# Designing a nanobody against bis(5'-nucleosyl)-tetraphosphatase (symmetrical)

The target, bis(5'-nucleosyl)-tetraphosphatase (symmetrical): MTITDITYSNEYTSFSRQQLVAKVKSQLSQQRFDHVIRVEKTALELAERYHVDPQKVSIAALLHDYAKELKQETMRDKVISENLNLEMLNFGGAICHGPVGAVFAQKEFNIQDQDILNAIRHHTCGSQQMSELEKIIFIADYIEPERQAPTAPVARAYAKESLDKALAYIITQEILYLIDRGIAVYPATIETYNAYAVKNK

The starting nanobody, numbered sequentially along its chain: QWQLVESGGGLVQAGGSLRLSCTASGFILSIYTTGWYRQTAGNEREWVAFIVRNGRTFYADSVKGRFTISRDNAKNTVYLQMNSLKPEDTAVYYCAALIGRRGSESNYWGQGTPVTVSS

Modelled complex:
């Protein structure tokens, strides 16, 4: 199945894929939009391998960065007005765009499917109990072909074996990066690490 | 200060073997994904082999079965054993200690060691 052949059930959204793509394109810079399209393709390859609904995967991938390029003040205002976890504001905008993006997906695109919303919400930090859809979006964001991270080839190799192995490797690499840079680690990131990356859990 | 120092490159005839070494100072190498890249003239660096924190190894398809990566934690050193060398293995080989985040490069590189495989 090619990406352009995907038709969404009205249970998920009233928008066509073409309409979602157009909205995302208008929301993001060209560079960020191109990344989103590569994530969708990578996520659909994983969905085929792991037998996950390609409609949900396409929607979640297209929308995962919808809030990525909001100005810091707008992002902060959304966290507050939508009663999201205010602790996020102490850790910078990089962890806010998933949760804020899920609000946009729900309100602007009428998405009510919690698996799709959680895949957007948790795509940066993960969570303690991730669905296969959530894992696919988390992993695809790290391994899409134009990612510059030098650890991406290892993550791609793990992703061919198991979503959980790829997830464990990726979350470990992100924590190591944060510690090496002296950057604060948001508590949900540690919860994901403890759930997926520790031995003898 | 972090430092990676490679050694062991040189000239070898096709079918021969070389062992590259890379010793880290200023940090514990085994915490990081560590490995080897190579670069031919006019091309971007390509990955060759990695060893991850838990000791598992990964290889590019072009070197599987011929190259072996290993690590000696007591010496803070990673090795690349290169057997059955071919002229197309000619490159500058770089050791790297890798830290990666979504879209960010955070790797530390050695200066490189040239390997020439003559036919």
């Amino acid at each position: 199945m090619t990406i352009t052949d995907i038709t969404y059930s009205n249970e998920y959204t009233s928008f066509s894929r073409q309409q979602l793509v157009a909205k995302v394109k208008s929301q993001l810079s060209q560079q960020r939009f191109d990344h989103v399209i590569r994530v969708e393709k990578t996520a659909l390859e994983l969905a085929e391998r792991y037998h996950v609904d390609p409609q949900k995967v396409s929607i979640a991938a297209l929308l995962h960065d919808y809030a990525k390029e909001l100005k810091q003040e707008t992002m902060r205002d959304k966290v507050i007005s939508e009663n999201l976890n205010l602790e996020m504001l102490n850790f910078g905008g990089a962890i806010c765009h998933g949760p804020v993006g899920a609000v946009f997906a729900q309100k602007e695109f009428n998405i009510q499917d919690q698996d799709i919303l959680n895949a957007i919400r948790h795509h940066t930090c993960g969570s303690q109990q991730m669905s296969e859809l959530e894992k696919i979006i988390f992993i695809a964001d790290y391994i899409e072909p134009e990612r510059q991270a030098p650890t991406a080839p290892v993550a791609r190799a793990y992703a061919k074996e198991s979503l959980d192995k790829a997830l464990a490797y990726i979350i470990t690499q992100e924590i190591l990066y944060l510690i090496d840079r002296g950057i604060a680690v948001y508590p949900a990131t540690i919860e994901t690490y403890n759930a997926y990356a520790v031995k003898n859990k | 200060q972090w430092q990676l120092v490679e050694s062991g490159g040189g000239l070898v005839q096709a079918g021969g073997s070389l062992r590259l070494s890379c010793t880290a100072s200023g940090f514990i190498l085994s915490i990081y994904t560590t490995g080897w890249y190579r670069q031919t003239a006019g091309n971007e660096r390509e990955w060759v082999a990695f060893i991850v924190r838990n000791g598992r190894t990964f290889y590019a398809d072009s070197v599987k079965g011929r190259f072996t990566i290993s690590r000696d934690n007591a010496k803070n050193t990673v090795y690349l054993q290169m057997n059955s060398l071919k002229p197309e293995d000619t490159a500058v080989y770089y050791c790297a200690a890798l830290i990666g985040r979504r879209g960010s490069e955070s790797n530390y590189w050695g200066q490189g060691t040239p390997v020439t495989v003559s036919s």

All structures and outcomes here were computed, and none was measured in an assay.

## The middle of CDR3

Step 1 changed the binder's Tyr32 to Phe, Arg102 to Leu and Ser106 to Tyr. The combination was predicted to be strongly affinity-reducing, so the starting design remained the reference, the best design so far.

Arg102 had formed salt bridges with the target's Asp141 and Glu174 and hydrogen bonds to its backbone at His123 and Phe138, none of which a leucine side chain can make. Ser106 had hydrogen-bonded to target Arg181, while Tyr32 had only grazed target Asp180. The variant could not be placed reliably, and no single swap could be blamed.

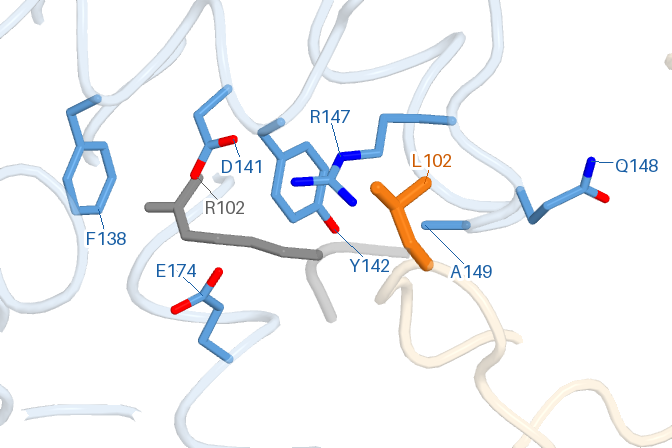
Arg102 to Leu, laid onto the earlier pose near target Phe138, Asp141 and Glu174, with the old side chain gray, the new one orange and target residues blue. The close-ups each come from a single predicted structure, whose polar contacts are dashed; the text goes by what most predictions agree on, which may be fewer bonds.

Step 2 changed Arg101 to Lys, Arg102 to Trp and Glu105 to Thr. In silico, affinity declined steeply relative to the reference, which was kept.

Arg101 had rested against target Glu174 and Tyr177, and Glu105 against target Gln148. No dependable binding geometry emerged. Putting a bulky, neutral ring beside two target carboxylates may have hurt, but the other swaps could also have contributed.

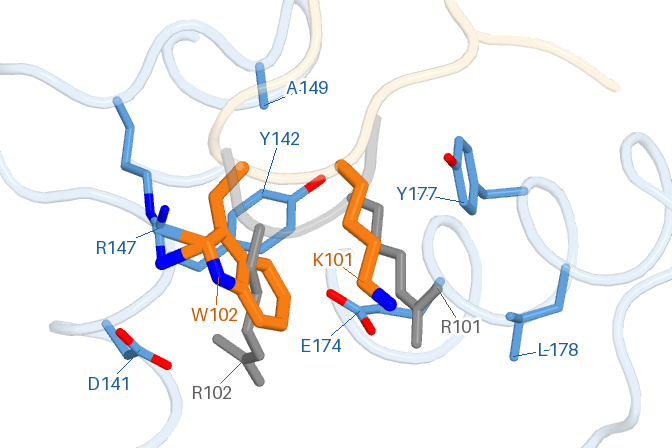
Arg102 to Trp and Arg101 to Lys, with target Asp141, Glu174 and Tyr177.

## Around the target's Pro150 and the adjoining helix

Step 3 changed Leu98 to Ser in CDR3. This sequence was predicted to bind far more tightly and became the reference.

Both side chains lay against target Pro150. With serine, binder Phe50 also reached that proline, although hydrogen bonds from binder Tyr37 to its backbone and from binder Tyr108 to target Asp180 disappeared. The smaller residue probably let the rigid proline ring settle better against the binder.

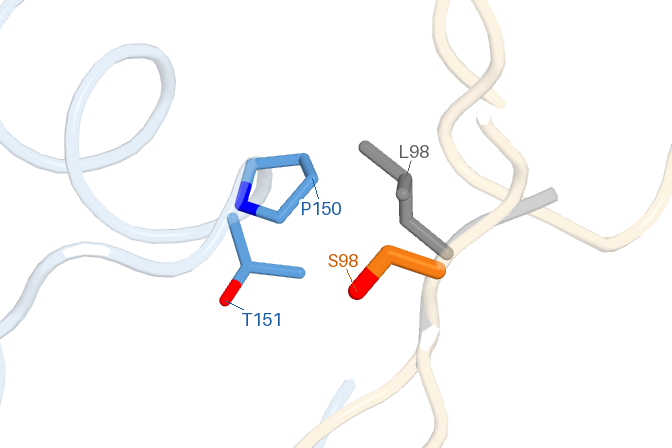
Leu98 to Ser, with target Pro150 and Thr151.

Step 4 changed Glu105 to Asp. Predicted affinity held about steady, and the swap was not carried forward.

In the reference, Glu105 touched target Ala149 and hydrogen-bonded to target Thr151. Aspartate, with the same charge but a shorter reach, kept only the Ala149 contact, suggesting that the hydrogen bond was worth little.

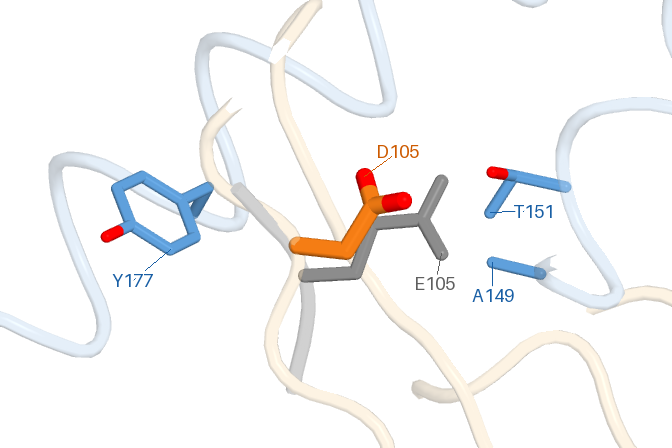
Glu105 to Asp, with target Ala149, Thr151 and Tyr177.

Step 5 changed Phe58 to Ala in CDR2. In the modelled complex this was a strongly affinity-reducing swap, and it was discarded.

The phenyl ring had covered Val154, Ala157 and Tyr158 on a target helix, and without it the binder's placement became uncertain. A methyl group cannot span that surface, so this hydrophobic patch appeared to be an anchor.

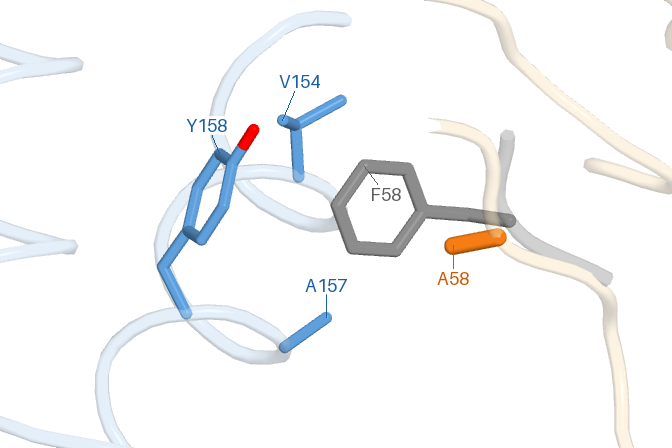
Phe58 to Ala, with target Val154, Ala157 and Tyr158.

Step 6 changed Ser98 to Tyr. Computed affinity fell far below that of the reference, so serine stayed.

Tyrosine still met target Pro150, and the contacts alone did not explain the loss. Aromatic rings often stack well on proline, but this result and the earlier one with leucine both suggested too little room for a large side chain.

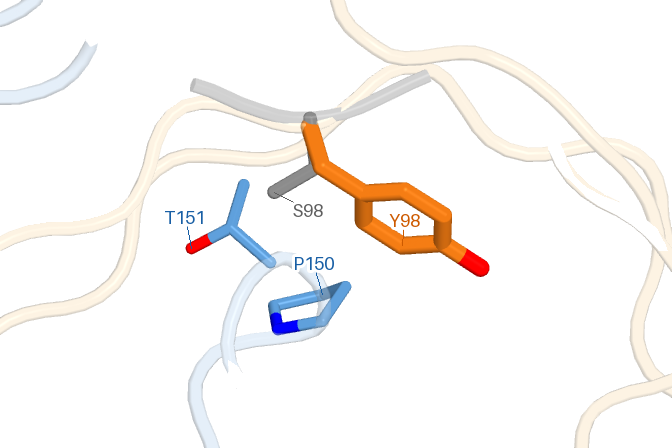
Ser98 to Tyr, with target Pro150 and Thr151.

## CDR1, CDR3 and the target's loop

Step 7 changed Leu29 to Ile, Ser98 to Gly and Arg102 to Asp. The resulting sequence was expected to bind far more tightly, and all three swaps entered the new reference.

Position 29 had no lasting target contact before or after. Gly98 only skimmed target Pro150, Thr151 and Gln173. Position 102 gave up its salt bridges with target Asp141 and Glu174, and the aspartate instead lay against the target loop at Arg147 and Gln148, hydrogen-bonding to the backbone of Gln148 and Ala149. A short carboxylate suits backbone amides, especially beside an arginine.

The neighbours adjusted too. Binder Ala96 reached target Pro150, and the backbone hydrogen bond of binder Gly100 moved from target Tyr142 to Thr151. Binder Arg101 exchanged its packing against target Glu174 and Tyr177 for a salt bridge with Glu174. Glycine's flexibility and aspartate's new partners may have reseated CDR3 together, but no swap was tested alone.

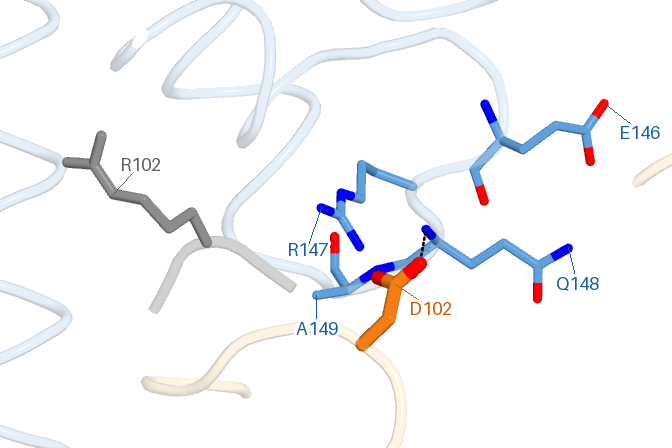
Arg102 to Asp, with the old binder laid onto the new pose beside target Glu146, Arg147, Gln148 and Ala149.

Step 8 changed Ala97 to Tyr. Modelled affinity declined sharply, and the reference stood.

Either residue made only glancing contact with target Pro150. Binder Tyr108 gained a hydrogen bond to target Arg181, but the binder's Thr33, Ala96 and Asp102 lost their packing against target Val154, Pro150 and Arg147, respectively. The large ring probably disturbed the fit at the base of CDR3.

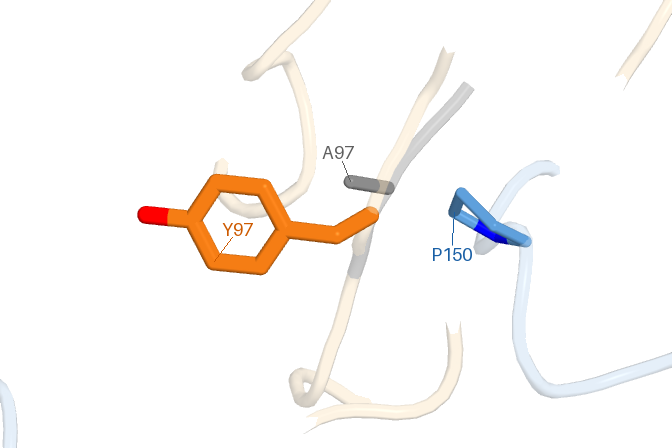
Ala97 to Tyr, with target Pro150.

Step 9 changed Ile28 to Leu in CDR1. The swap was predicted to be roughly affinity-neutral and was not adopted.

Neither isomer engaged the target consistently, which fitted the outcome. Binder Thr33 lost its contact with target Val154, apparently at little cost.

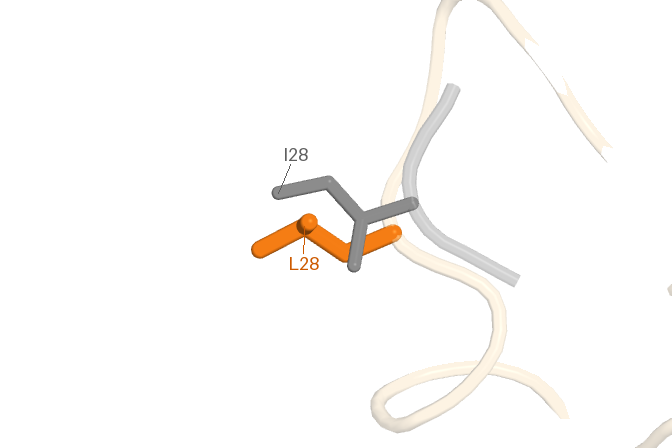
Ile28 to Leu, with no target residue near enough to be drawn.

Step 10 changed Ala96 to Ser. In silico, affinity declined relative to the reference, and alanine was retained.

Alanine had sat against target Pro150, whereas serine scarcely reached it. A hydroxyl is costly to bury without a partner, so the nonpolar ring probably suited the methyl group better.

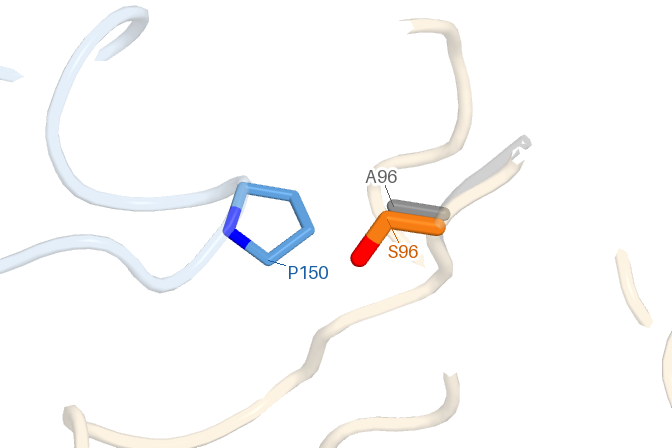
Ala96 to Ser, with target Pro150.

## The target's helices and the flanks of CDR3

Step 11 changed Arg56 to Gly, Gly98 to Arg and Ser106 to Arg. This sequence was predicted to bind far more loosely and was set aside.

Arg56 had leaned on target Tyr158 and formed a salt bridge with target Glu161. Ser106 had touched target Tyr177 and hydrogen-bonded to target Asp180. The variant gave no trustworthy complex. The lost salt bridge, crowding near target Pro150 by Arg98, and repulsion between Arg106 and target Arg181 were all plausible but inseparable causes.

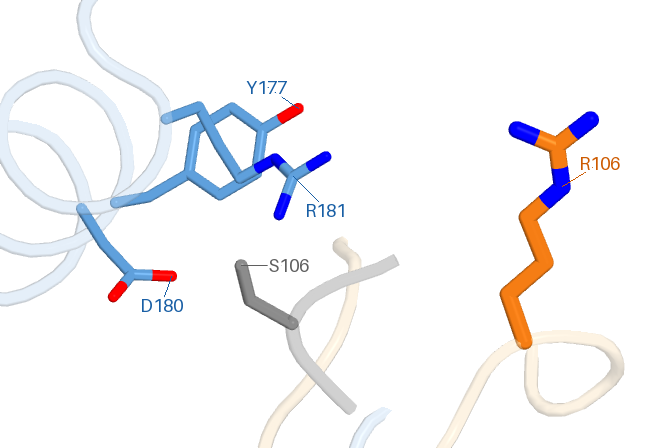
Ser106 to Arg, laid onto the earlier pose beside target Tyr177, Asp180 and Arg181.

Step 12 changed Phe58 to Met, Ile99 to Thr and Asn107 to Asp. Computed affinity dropped steeply, leaving the reference in place.

Phe58 had covered the target's Val154 patch, Ile99 had nestled against target Leu176, Tyr177 and Asp180, and Asn107 had bordered target Pro150. The new arrangement was too uncertain to interpret. The swaps removed an aromatic ring, made a hydrophobic contact more polar and put a charge beside the proline, any of which might have mattered.

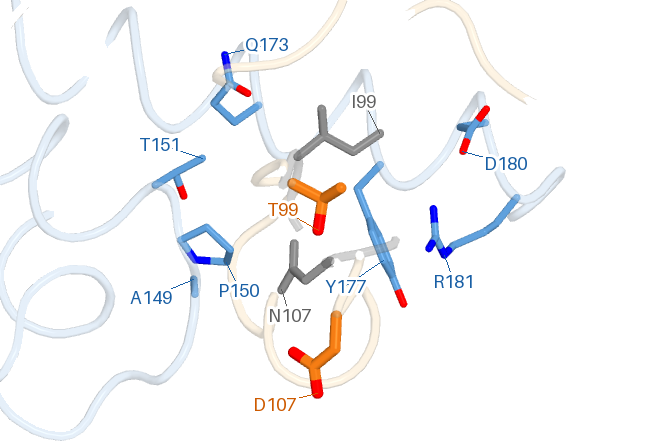
Ile99 to Thr and Asn107 to Asp, with target Pro150, Tyr177 and Asp180.

Step 13 changed Thr33 to Val, Ile99 to Arg and Asp102 to Ser. Together they were strongly affinity-reducing in the prediction, and none was kept.

Again the binder found no convincing placement. Valine lacked the hydroxyl with which Thr33 had hydrogen-bonded to target Tyr169. Arginine put a long, charged chain where Ile99 had fitted, and serine removed the carboxylate beside target Arg147. Their shares of the loss remained unknown.

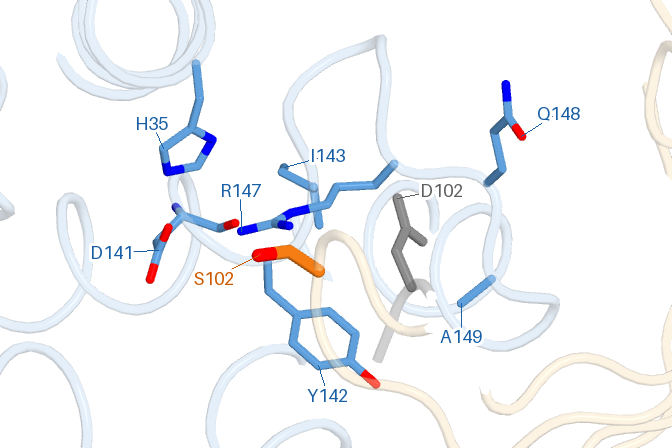
Asp102 to Ser, laid onto the earlier pose near target Arg147, Gln148 and Ala149.

Step 14 changed Asn107 to Val. Modelled affinity fell below that of the reference, so asparagine stayed.

Valine kept the contact with target Pro150 and added one with target Ala149. Binder Thr33 also reached the proline, and binder Gly100 regained its backbone hydrogen bond to target Tyr142. However, binder Ala96 left the proline, binder Glu105 lost a salt bridge with target Arg181, and binder Ser106 lost its hydrogen bond to target Asp180. The branched side chain seemed to shift CDR3 at a greater cost than the new contacts repaid.

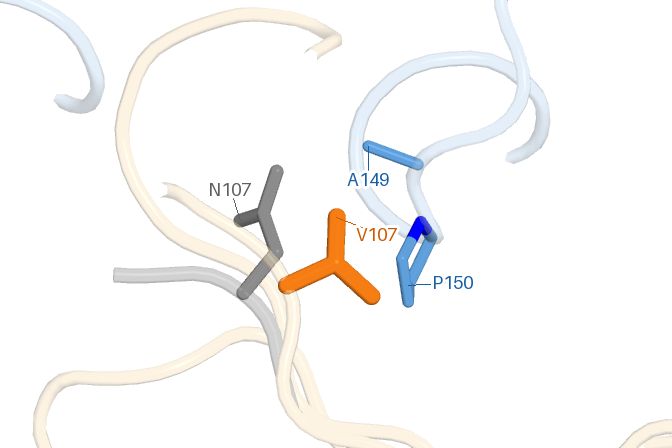
Asn107 to Val, with target Ala149 and Pro150.

Step 15 changed Gly98 to Val. The sequence was expected to bind far more loosely, and glycine was retained.

Glycine had lightly brushed target Pro150, Thr151 and Gln173, and with valine the complex could not be modelled reliably. A branched side chain probably crowded this space or restricted the backbone, in keeping with the poorer results for leucine and tyrosine.

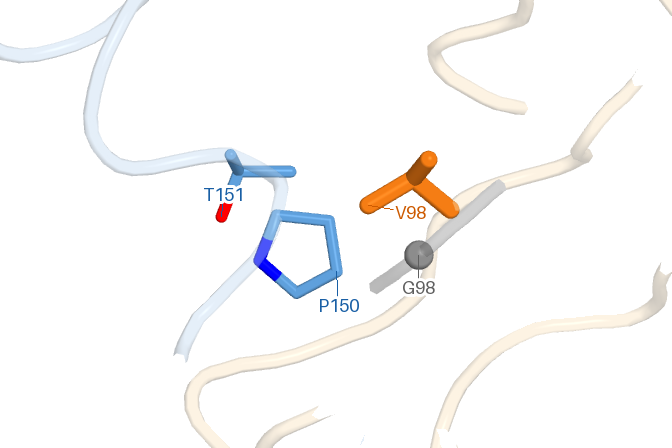
Gly98 to Val, with target Pro150 and Thr151.

## The whole interface

The best design came from step 7. It differed from the start by Leu29 to Ile, Leu98 to Gly and Arg102 to Asp, and was predicted to bind far better, with a confidently modelled interface.

Its sequence: QWQLVESGGGLVQAGGSLRLSCTASGFIISIYTTGWYRQTAGNEREWVAFIVRNGRTFYADSVKGRFTISRDNAKNTVYLQMNSLKPEDTAVYYCAAGIGRDGSESNYWGQGTPVTVSS

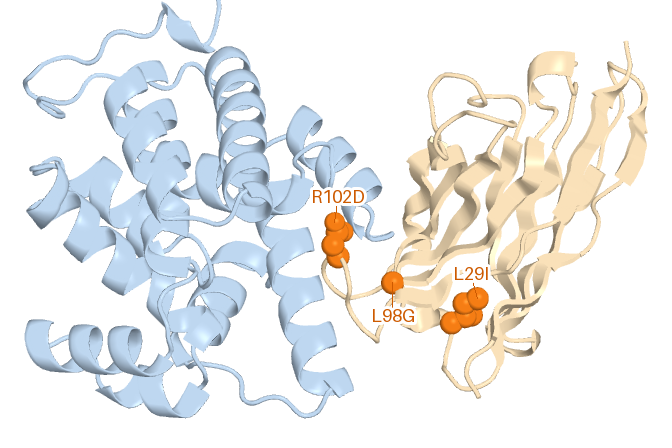
The final complex, with the target pale blue, the binder pale orange and side chains that differ from the start as orange spheres.

The predictions favored a binder that left room for the target's Pro150. That meant serine or glycine at binder position 98, alanine at 96 and 97, and asparagine over valine at 107. They also favored a large hydrophobic side chain, binder Phe58, across target Val154, Ala157 and Tyr158.

Other preferences rested on contacts and grouped swaps, and were less certain. In the binder, these were a hydrophobic Ile99 against target Leu176 and Tyr177, an acidic Asp102 at the target's Arg147 to Ala149 loop, arginines at 56 and 101 facing target Glu161 and Glu174, and hydroxyls at 33 and 106 for target Tyr169 and Asp180.

Conservative swaps at binder positions 28 and 105 made little predicted difference. The clearest things to avoid were bulk at 97 or 98, a hydroxyl at 96, and trimming Phe58 to a small side chain.